# Designing a minibinder for a PemK-like, MazF-like toxin

The target is a PemK-like, MazF-like toxin of a type II toxin-antitoxin system from Actinomycetes.

Target sequence: MIEGGRRRRNQPAPPHIIFDALTDPDHDPARPWLILEDDEQRPRILSADPPRMLVWSSLWPSRPDAQIRFDLPYDAARAGTDLTWMLLLNEPRPDDSKLGYFRKRINTLINGNLRYSFGN

Starting binder: SKERLKQFIAFLANRIEHFIKNFKEGFREALRNALGDLKALKEVIEKYKGKPPDFIDFLKGQVEYFIEKEAELQ

In silico complex, binder last:
């Protein structure tokens, strides 16, 4: 597999809270965050090492080989998680426009919606 | 486990500190006094009678969900 993109940013919740949100995203229907587009699907958990790491299946039926790896080390200074997401795909590599769209969607869901679900 | 609880309490304390200026002084004092005790914190949140800001609902949901997940892990 090749890397299609990655981003690292602090989440204001500890790893076990982030892990639970990523594996049970509908647990708080008053604060939904996994808002999928019409061309997207709910991911399955392909592998996990709770609370430190997990891998989602593809969000996109058009690219079923895509995977999204989450690394969730504790950020004690902020009582949070130094979350890294990594997009992985098989060859052939998508064109730059498609990859840009995939990266933007992951980042919106994780560093926008999920991040804002913690008390905003 | 003790580590999960410690991290959860630190998380709530950090979010409360971030939003503390938005609460009445009596409620702020009650929240601060309860930060070391999840049961006490739950009781303070549940007895809140002011307008329900989104943050109070957040705290309640987080405490309830944490308790539920800890029970499942037992």
């Amino acid at each position: 597999m090749i890397e299609g993109g990655r981003r690292r940013r602090n989440q204001p919740a500890p790893p076990h809270i982030i892990f639970d949100a990523l594996t049970d995203p509908d647990h708080d229907p008053a604060r939904p965050w996994l808002i999928l587009e019409d061309d997207e699907q709910r991911p399955r958990i392909l592998s996990a090492d709770p609370p430190r790491m997990l891998v989602w299946s593809s969000l996109w039926p058009s690219r079923p080989d895509a995977q999204i790896r989450f690394d969730l080390p504790y950020d004690a200074a902020r009582a949070g998680t130094d979350l890294t997401w990594m997009l992985l795909l098989n060859e052939p590599r998508p064109d730059d426009s498609k990859l840009g769209y995939f990266r933007k969607r992951i980042n919106t869901l994780i560093n926008g919606n999920l991040r804002y679900s913690f008390g905003n | 486990s003790k580590e999960r609880l410690k991290q959860f309490i630190a998380f709530l304390a950090n979010r409360i500190e971030h939003f503390i200026k938005n609460f009445k002084e009596g409620f702020r004092e009650a929240l601060r006094n309860a930060l070391g005790d999840l049961k006490a914190l739950k009781e303070v949140i549940e007895k809140y009678k002011g307008k329900p800001p989104d943050f109070i609902d957040f705290l309640k949901g987080q405490v309830e969900y944490f308790i539920e997940k800890e029970a499942e892990l037992q």

All structures and binding effects described here are computed, not measured.

## The central contacts and their flanks

Q: In round 1, what does Arg15Tyr do on the binder's first helix?

A: Predicted binding is much weaker. Arginine lies against target Pro12 and hydrogen-bonds to the backbone of target Phe118, whereas the tyrosine variant cannot be placed reliably. A rigid ring probably cannot reproduce that flexible reach, and Arg15 stays.

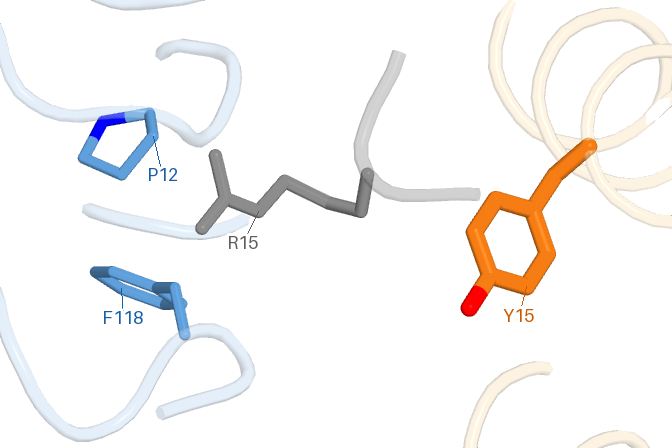
Arg15Tyr overlaid on the earlier pose, with the old side chain gray, the new one orange, and target Pro12 and Phe118 blue. Here and below, any dashes link polar atoms that lie close in one sampled model; some don't hold up in repeat predictions, and the text doesn't count them.

Q: How does Phe58Tyr, on the second helix, fare in round 2?

A: It is expected to hurt and is dropped. Phenylalanine nestles against target Arg31, Phe118 and Gly119; with tyrosine, the binding arrangement is uncertain. The added hydroxyl may lack room or a hydrogen-bonding partner.

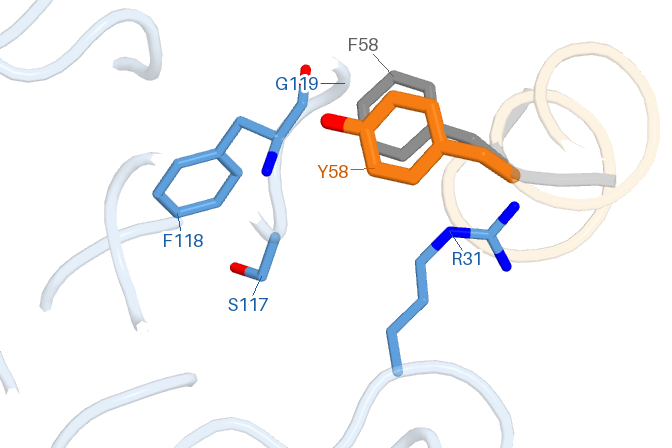
Phe58Tyr beside target Arg31, Phe118 and Gly119.

Q: Round 3 makes Phe11Leu on the first helix. What follows?

A: By the model, the variant is far less likely to bind, so Phe11 stays. Its ring covers target Pro12, Ala13 and Pro14, while leucine yields no dependable complex. Aromatic faces stack well on prolines, which a smaller, branched side chain probably cannot match.

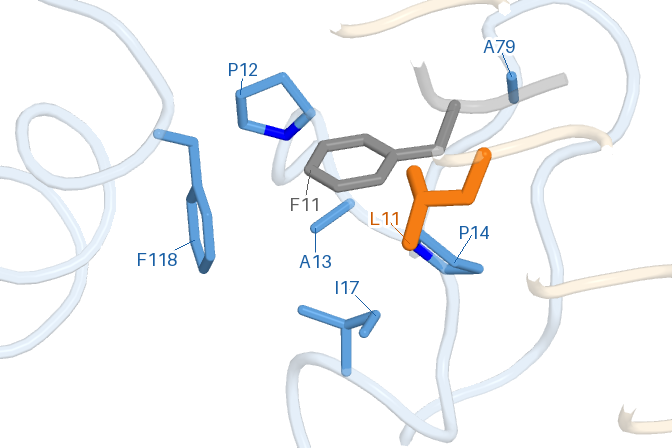
Phe11Leu overlaid on the earlier pose, near target Pro12, Ala13 and Pro14.

Q: What about Gln7Phe, one helical turn earlier, in round 4?

A: This is expected to hurt greatly and is discarded. Glutamine rests against target Pro14 and Tyr74. Both could in principle welcome an aromatic neighbor, yet the model finds no convincing fit, perhaps because the ring is too bulky.

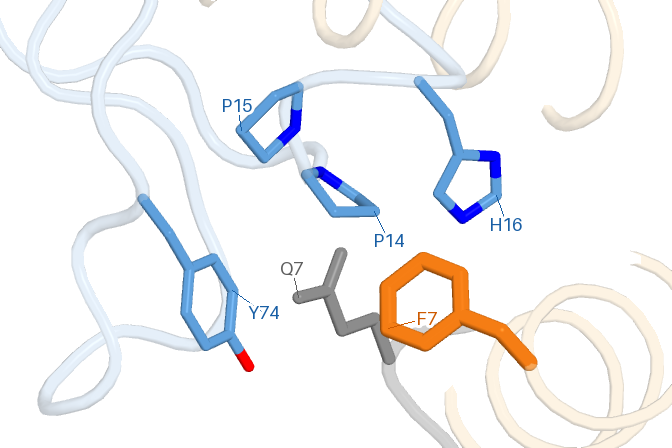
Gln7Phe overlaid on the earlier pose, near target Pro14 and Tyr74.

Q: Round 5 tries Arg4Ser near the binder's N-terminus. What happens?

A: Predicted binding weakens sharply, and Arg4 is retained. Arginine lies along target His16, a contact that serine is probably too short to make, although the variant's placement is too uncertain to confirm this.

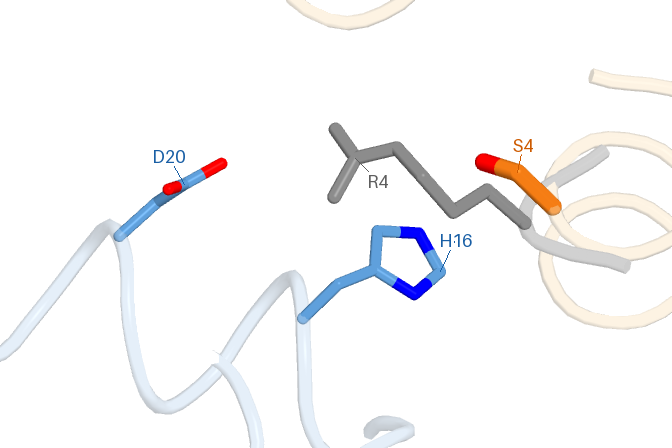
Arg4Ser with target His16 and Asp20.

Q: How does Gln7Leu compare with the starting design in round 6?

A: It is less likely to bind, by the model, and is set aside. Leucine is close to glutamine in size, but gives no reliable fit against target Pro14 and Tyr74. Shape or polarity may therefore matter as well as bulk.

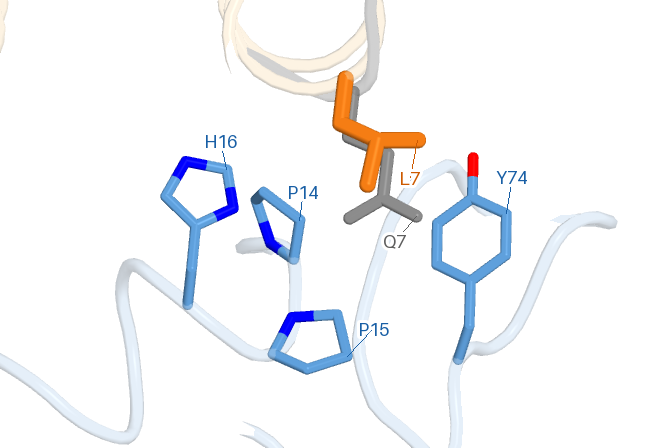
Gln7Leu beside target Pro14 and Tyr74.

Q: What does Phe58Gln do in round 7?

A: Predicted binding is weaker, so Phe58 remains. Glutamine still touches target Arg31 but loses target Phe118 and Gly119, and binder Arg15 comes away from target Pro12. Together with the tyrosine result, this suggests a preference for a wholly nonpolar ring.

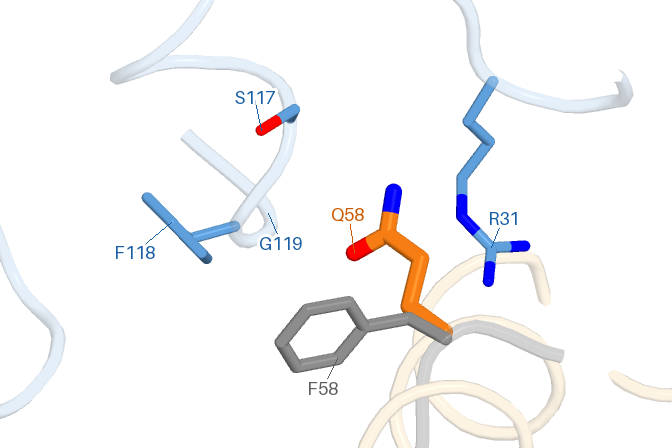
Phe58Gln with target Arg31, Phe118 and Gly119.

Q: Round 8 brings Gln7Ile. How does it fare?

A: It is expected to hurt and is not kept. Glutamine's fit against target Pro14 and Tyr74 gives way to an uncertain arrangement. Three hydrophobic replacements have now done worse, suggesting that a flexible, polar side chain suits this spot.

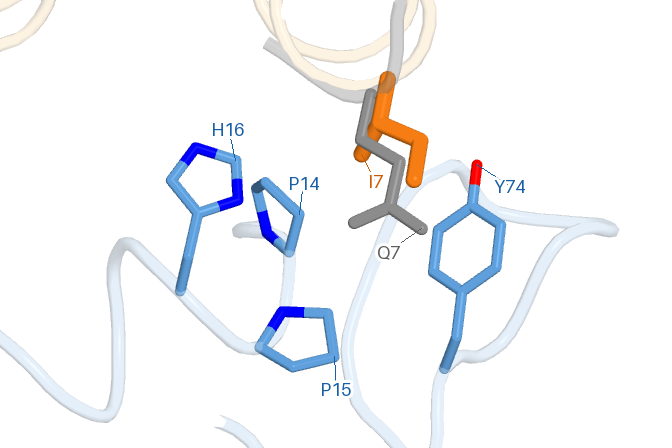
Gln7Ile near target Pro14 and Tyr74.

Q: In round 9, what is the effect of Asp57Pro on the second helix?

A: Predicted binding is about the same. Aspartate only grazes target Arg31, and proline makes no lasting contact. Binder Asp54 loses its backbone hydrogen bond to that arginine, while binder His18 meets target Asn120, possibly compensating. The starting sequence remains the best design so far.

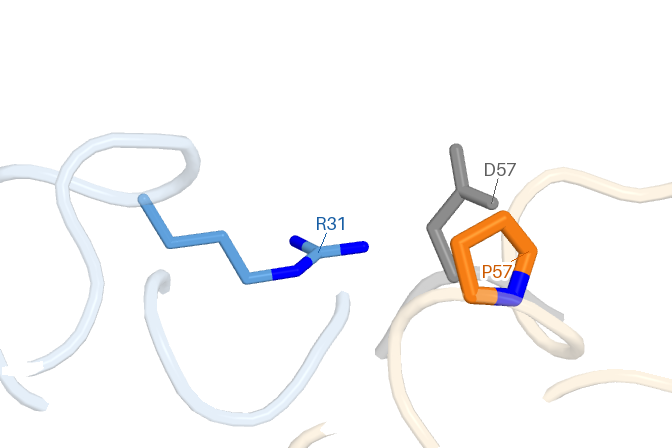
Asp57Pro next to target Arg31.

## The target's acidic patch and proline-rich stretch

Q: Round 10 puts Tyr65Arg on the second helix. What results?

A: Predicted binding is stronger, making this the best design so far. Tyrosine touches target Asp20 and His27 and hydrogen-bonds to target Asp24; arginine keeps only the His27 contact. However, binder Lys69 gains a salt bridge to target Asp20, and binder Phe11 reaches target Ile17. The benefit may come from these neighboring adjustments, or from adding positive charge near the aspartates in this particular design.

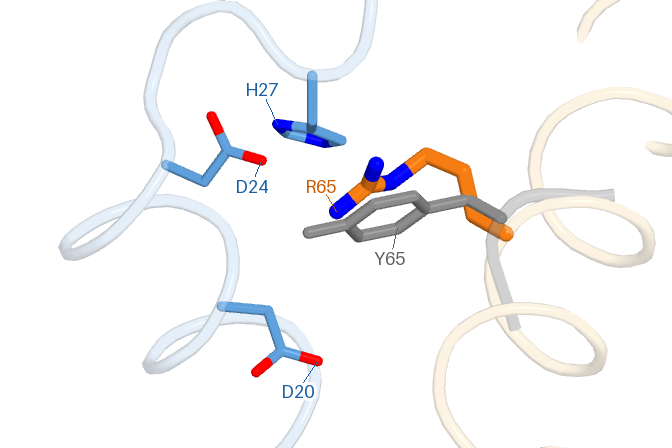
Tyr65Arg with target Asp20, Asp24 and His27.

Q: With Arg65 carried forward, what does Ala10Pro do on the first helix in round 11?

A: It is expected to make little difference and is not adopted. Alanine skims target Tyr74 and Ala79, while proline settles against the latter. Binder Asn14 and His18 gain hydrogen bonds to the target backbone at Arg78 and Gly119, respectively, and binder Phe19 replaces Phe58 against that glycine. Extra contacts need not mean stronger predicted binding.

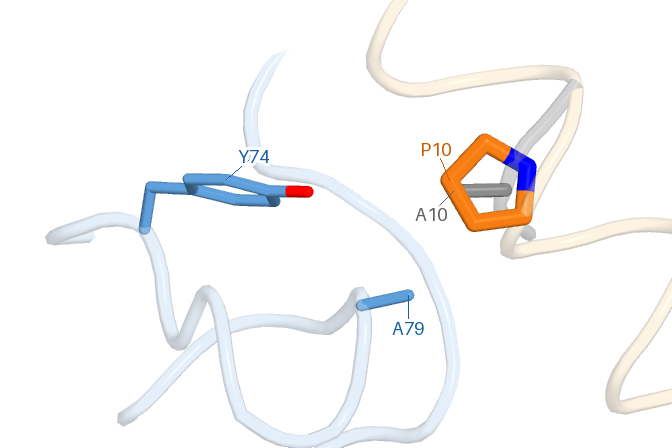
Ala10Pro beside target Tyr74 and Ala79.

Q: Round 12 applies Phe11Leu to the design containing Arg65. What happens?

A: Predicted binding is again much weaker, and Phe11 stays. The ring now spans target Ile17 as well as Pro12, Ala13 and Pro14, and leucine gives no trustworthy placement. The change on the other helix does not appear to make this packing dispensable.

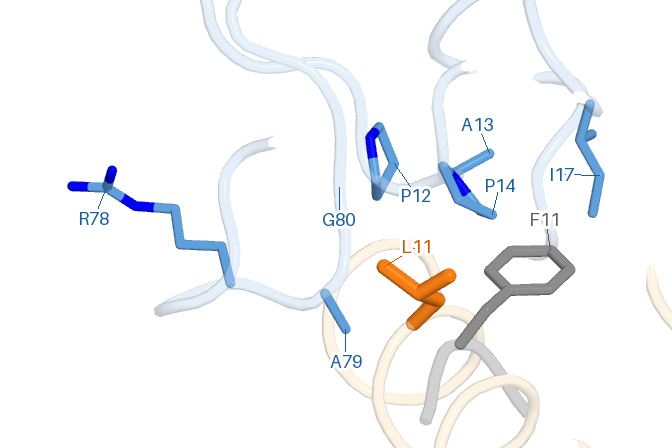
Phe11Leu overlaid on the earlier pose, near target Pro12, Ala13, Pro14 and Ile17.

Q: And Arg15Tyr on that same design, in round 13?

A: The model makes binding far less likely, so the mutation is rejected. Arginine's contact with target Pro12 and its bond to the backbone of target Phe118 give way to an unresolved arrangement. A long, flexible hydrogen-bond donor again seems important.

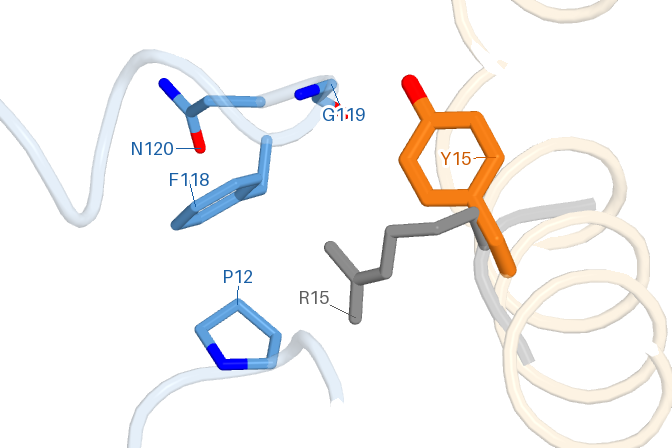
Arg15Tyr overlaid on the earlier pose, near target Pro12, Phe118, Gly119 and Asn120.

Q: What comes of Gly61Tyr, on the second helix, in round 14?

A: It is expected to help greatly, and joins Arg65 in the best design so far. Glycine has no stable contact, whereas tyrosine lies against target His27 and Asp28 and hydrogen-bonds to both the backbone and side chain of that histidine. Salt bridges also appear from binder Asp57 to target Arg31, and from binder Arg65 to target Asp20 and Asp24. The ring probably fills unused space while its hydroxyl anchors it, and replacing glycine may also steady the helix.

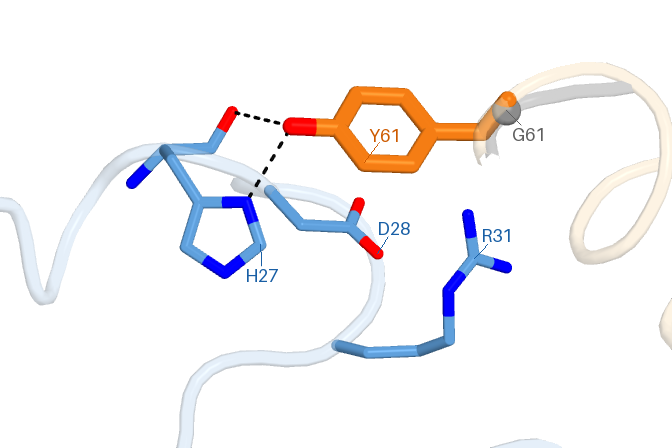
Gly61Tyr with target His27, Asp28 and Arg31.

## The binder's surface beyond the interface

Q: Round 15 makes Lys24Arg on the first helix. What changes?

A: Predicted binding holds roughly level, and Lys24 stays. Neither side chain keeps contact with the target, and the positive charge is preserved.

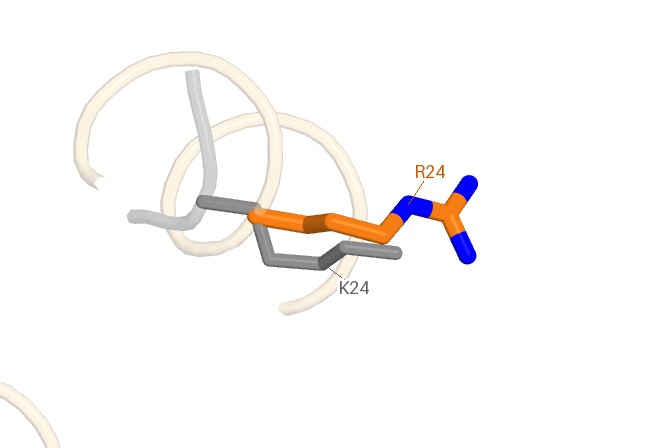
Lys24Arg, with no target residue close enough to draw.

Q: What does Lys2Glu, at the start of that helix, do in round 16?

A: The variant is about as likely to bind, by the model, and is not kept. The charge reverses, but neither residue engages the target, which probably explains the indifference.

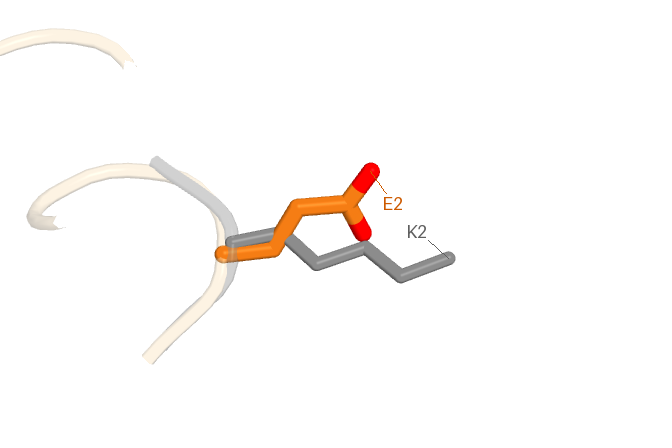
Lys2Glu, with no target residue within drawing range.

## Charged side chains facing the target

Q: With Tyr61 present, how does the reversal Arg65Tyr fare in round 17?

A: Predicted binding is essentially unchanged, and Arg65 is retained. Tyrosine still touches target His27, but the salt bridges to target Asp20 and Asp24 vanish, as does the one made by binder Lys69. Arginine's earlier advantage thus seems to depend on context, perhaps because Tyr61 now secures this region.

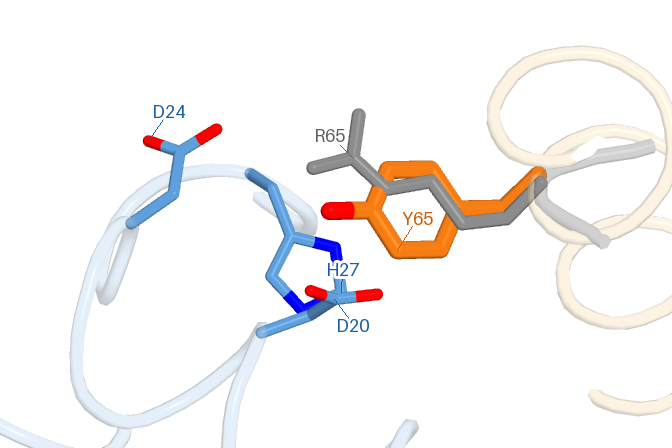
Arg65Tyr beside target Asp20, Asp24 and His27.

Q: Round 18 tries Lys69Glu, a turn farther along. What is the effect?

A: It is expected neither to help nor to hurt appreciably, and Lys69 stays. Lysine's packing and salt bridge with target Asp20 are replaced by two negative charges close together. These contacts would suggest a penalty, so they do not explain the result.

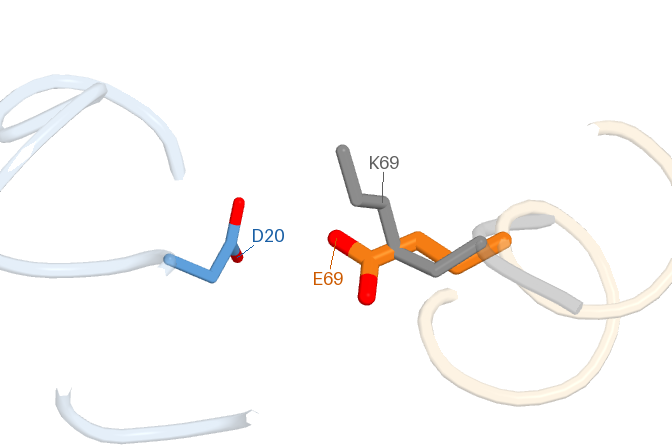
Lys69Glu next to target Asp20.

Q: In round 19, what does Arg15Lys do on the first helix?

A: Predicted binding is weaker, so arginine remains. Lysine preserves the hydrogen bond to the backbone of target Phe118 but loses the packing against that residue and target Pro12. Binder Phe58 also leaves target Gly119, although binder Asn14 gains a bond to the backbone of target Arg78. Arginine's broad, flat tip probably supplies a fit that charge alone cannot.

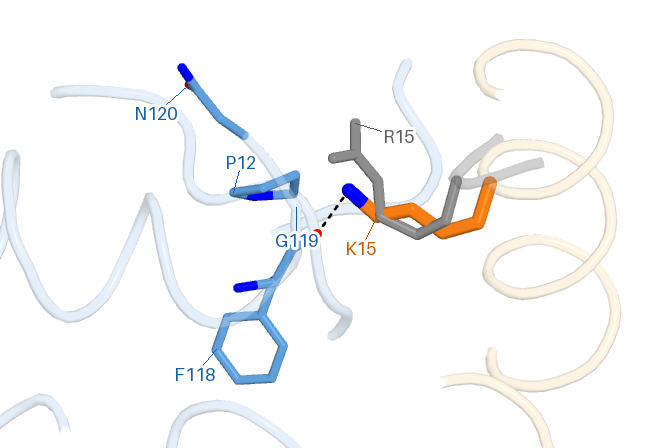
Arg15Lys with target Pro12, Phe118 and Gly119.

## The whole interface

The best design overall carries Tyr65Arg + Gly61Tyr. Its interface is modelled with confidence, and its predicted binding is much stronger than the starting design's.

Final binder: SKERLKQFIAFLANRIEHFIKNFKEGFREALRNALGDLKALKEVIEKYKGKPPDFIDFLKYQVERFIEKEAELQ

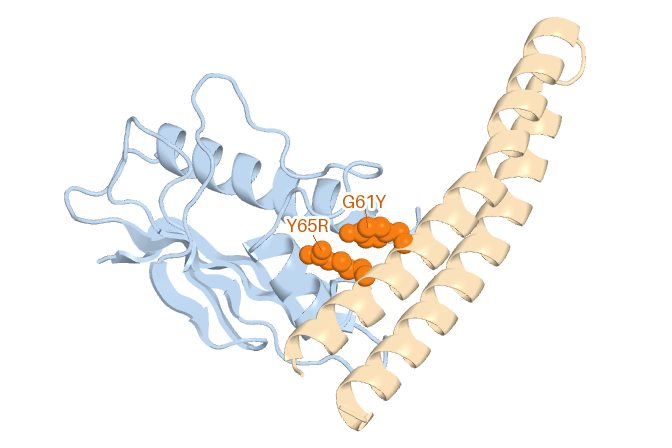
The final complex, with the target pale blue, the binder pale orange, and the Gly61Tyr and Tyr65Arg side chains as orange spheres.

On the binder's first helix, the predictions favor a long Arg4 against target His16, a polar Gln7 beside target Pro14 and Tyr74, an aromatic Phe11 over the target's prolines, and Arg15 reaching the backbone of target Phe118. On the second, they favor a nonpolar Phe58 against target Arg31, Phe118 and Gly119, and Tyr61, the largest gain, combining packing with hydrogen bonds at target His27.

Charge near the target's acidic patch appears less decisive: once binder Tyr61 is present, position 65 accepts arginine or tyrosine, and position 69 accepts lysine or glutamate. The predictions argue against shortening binder Arg4 to serine, making position 7 hydrophobic, removing the rings at 11 or 58, adding a hydroxyl at 58, or exchanging Arg15 for tyrosine or even lysine.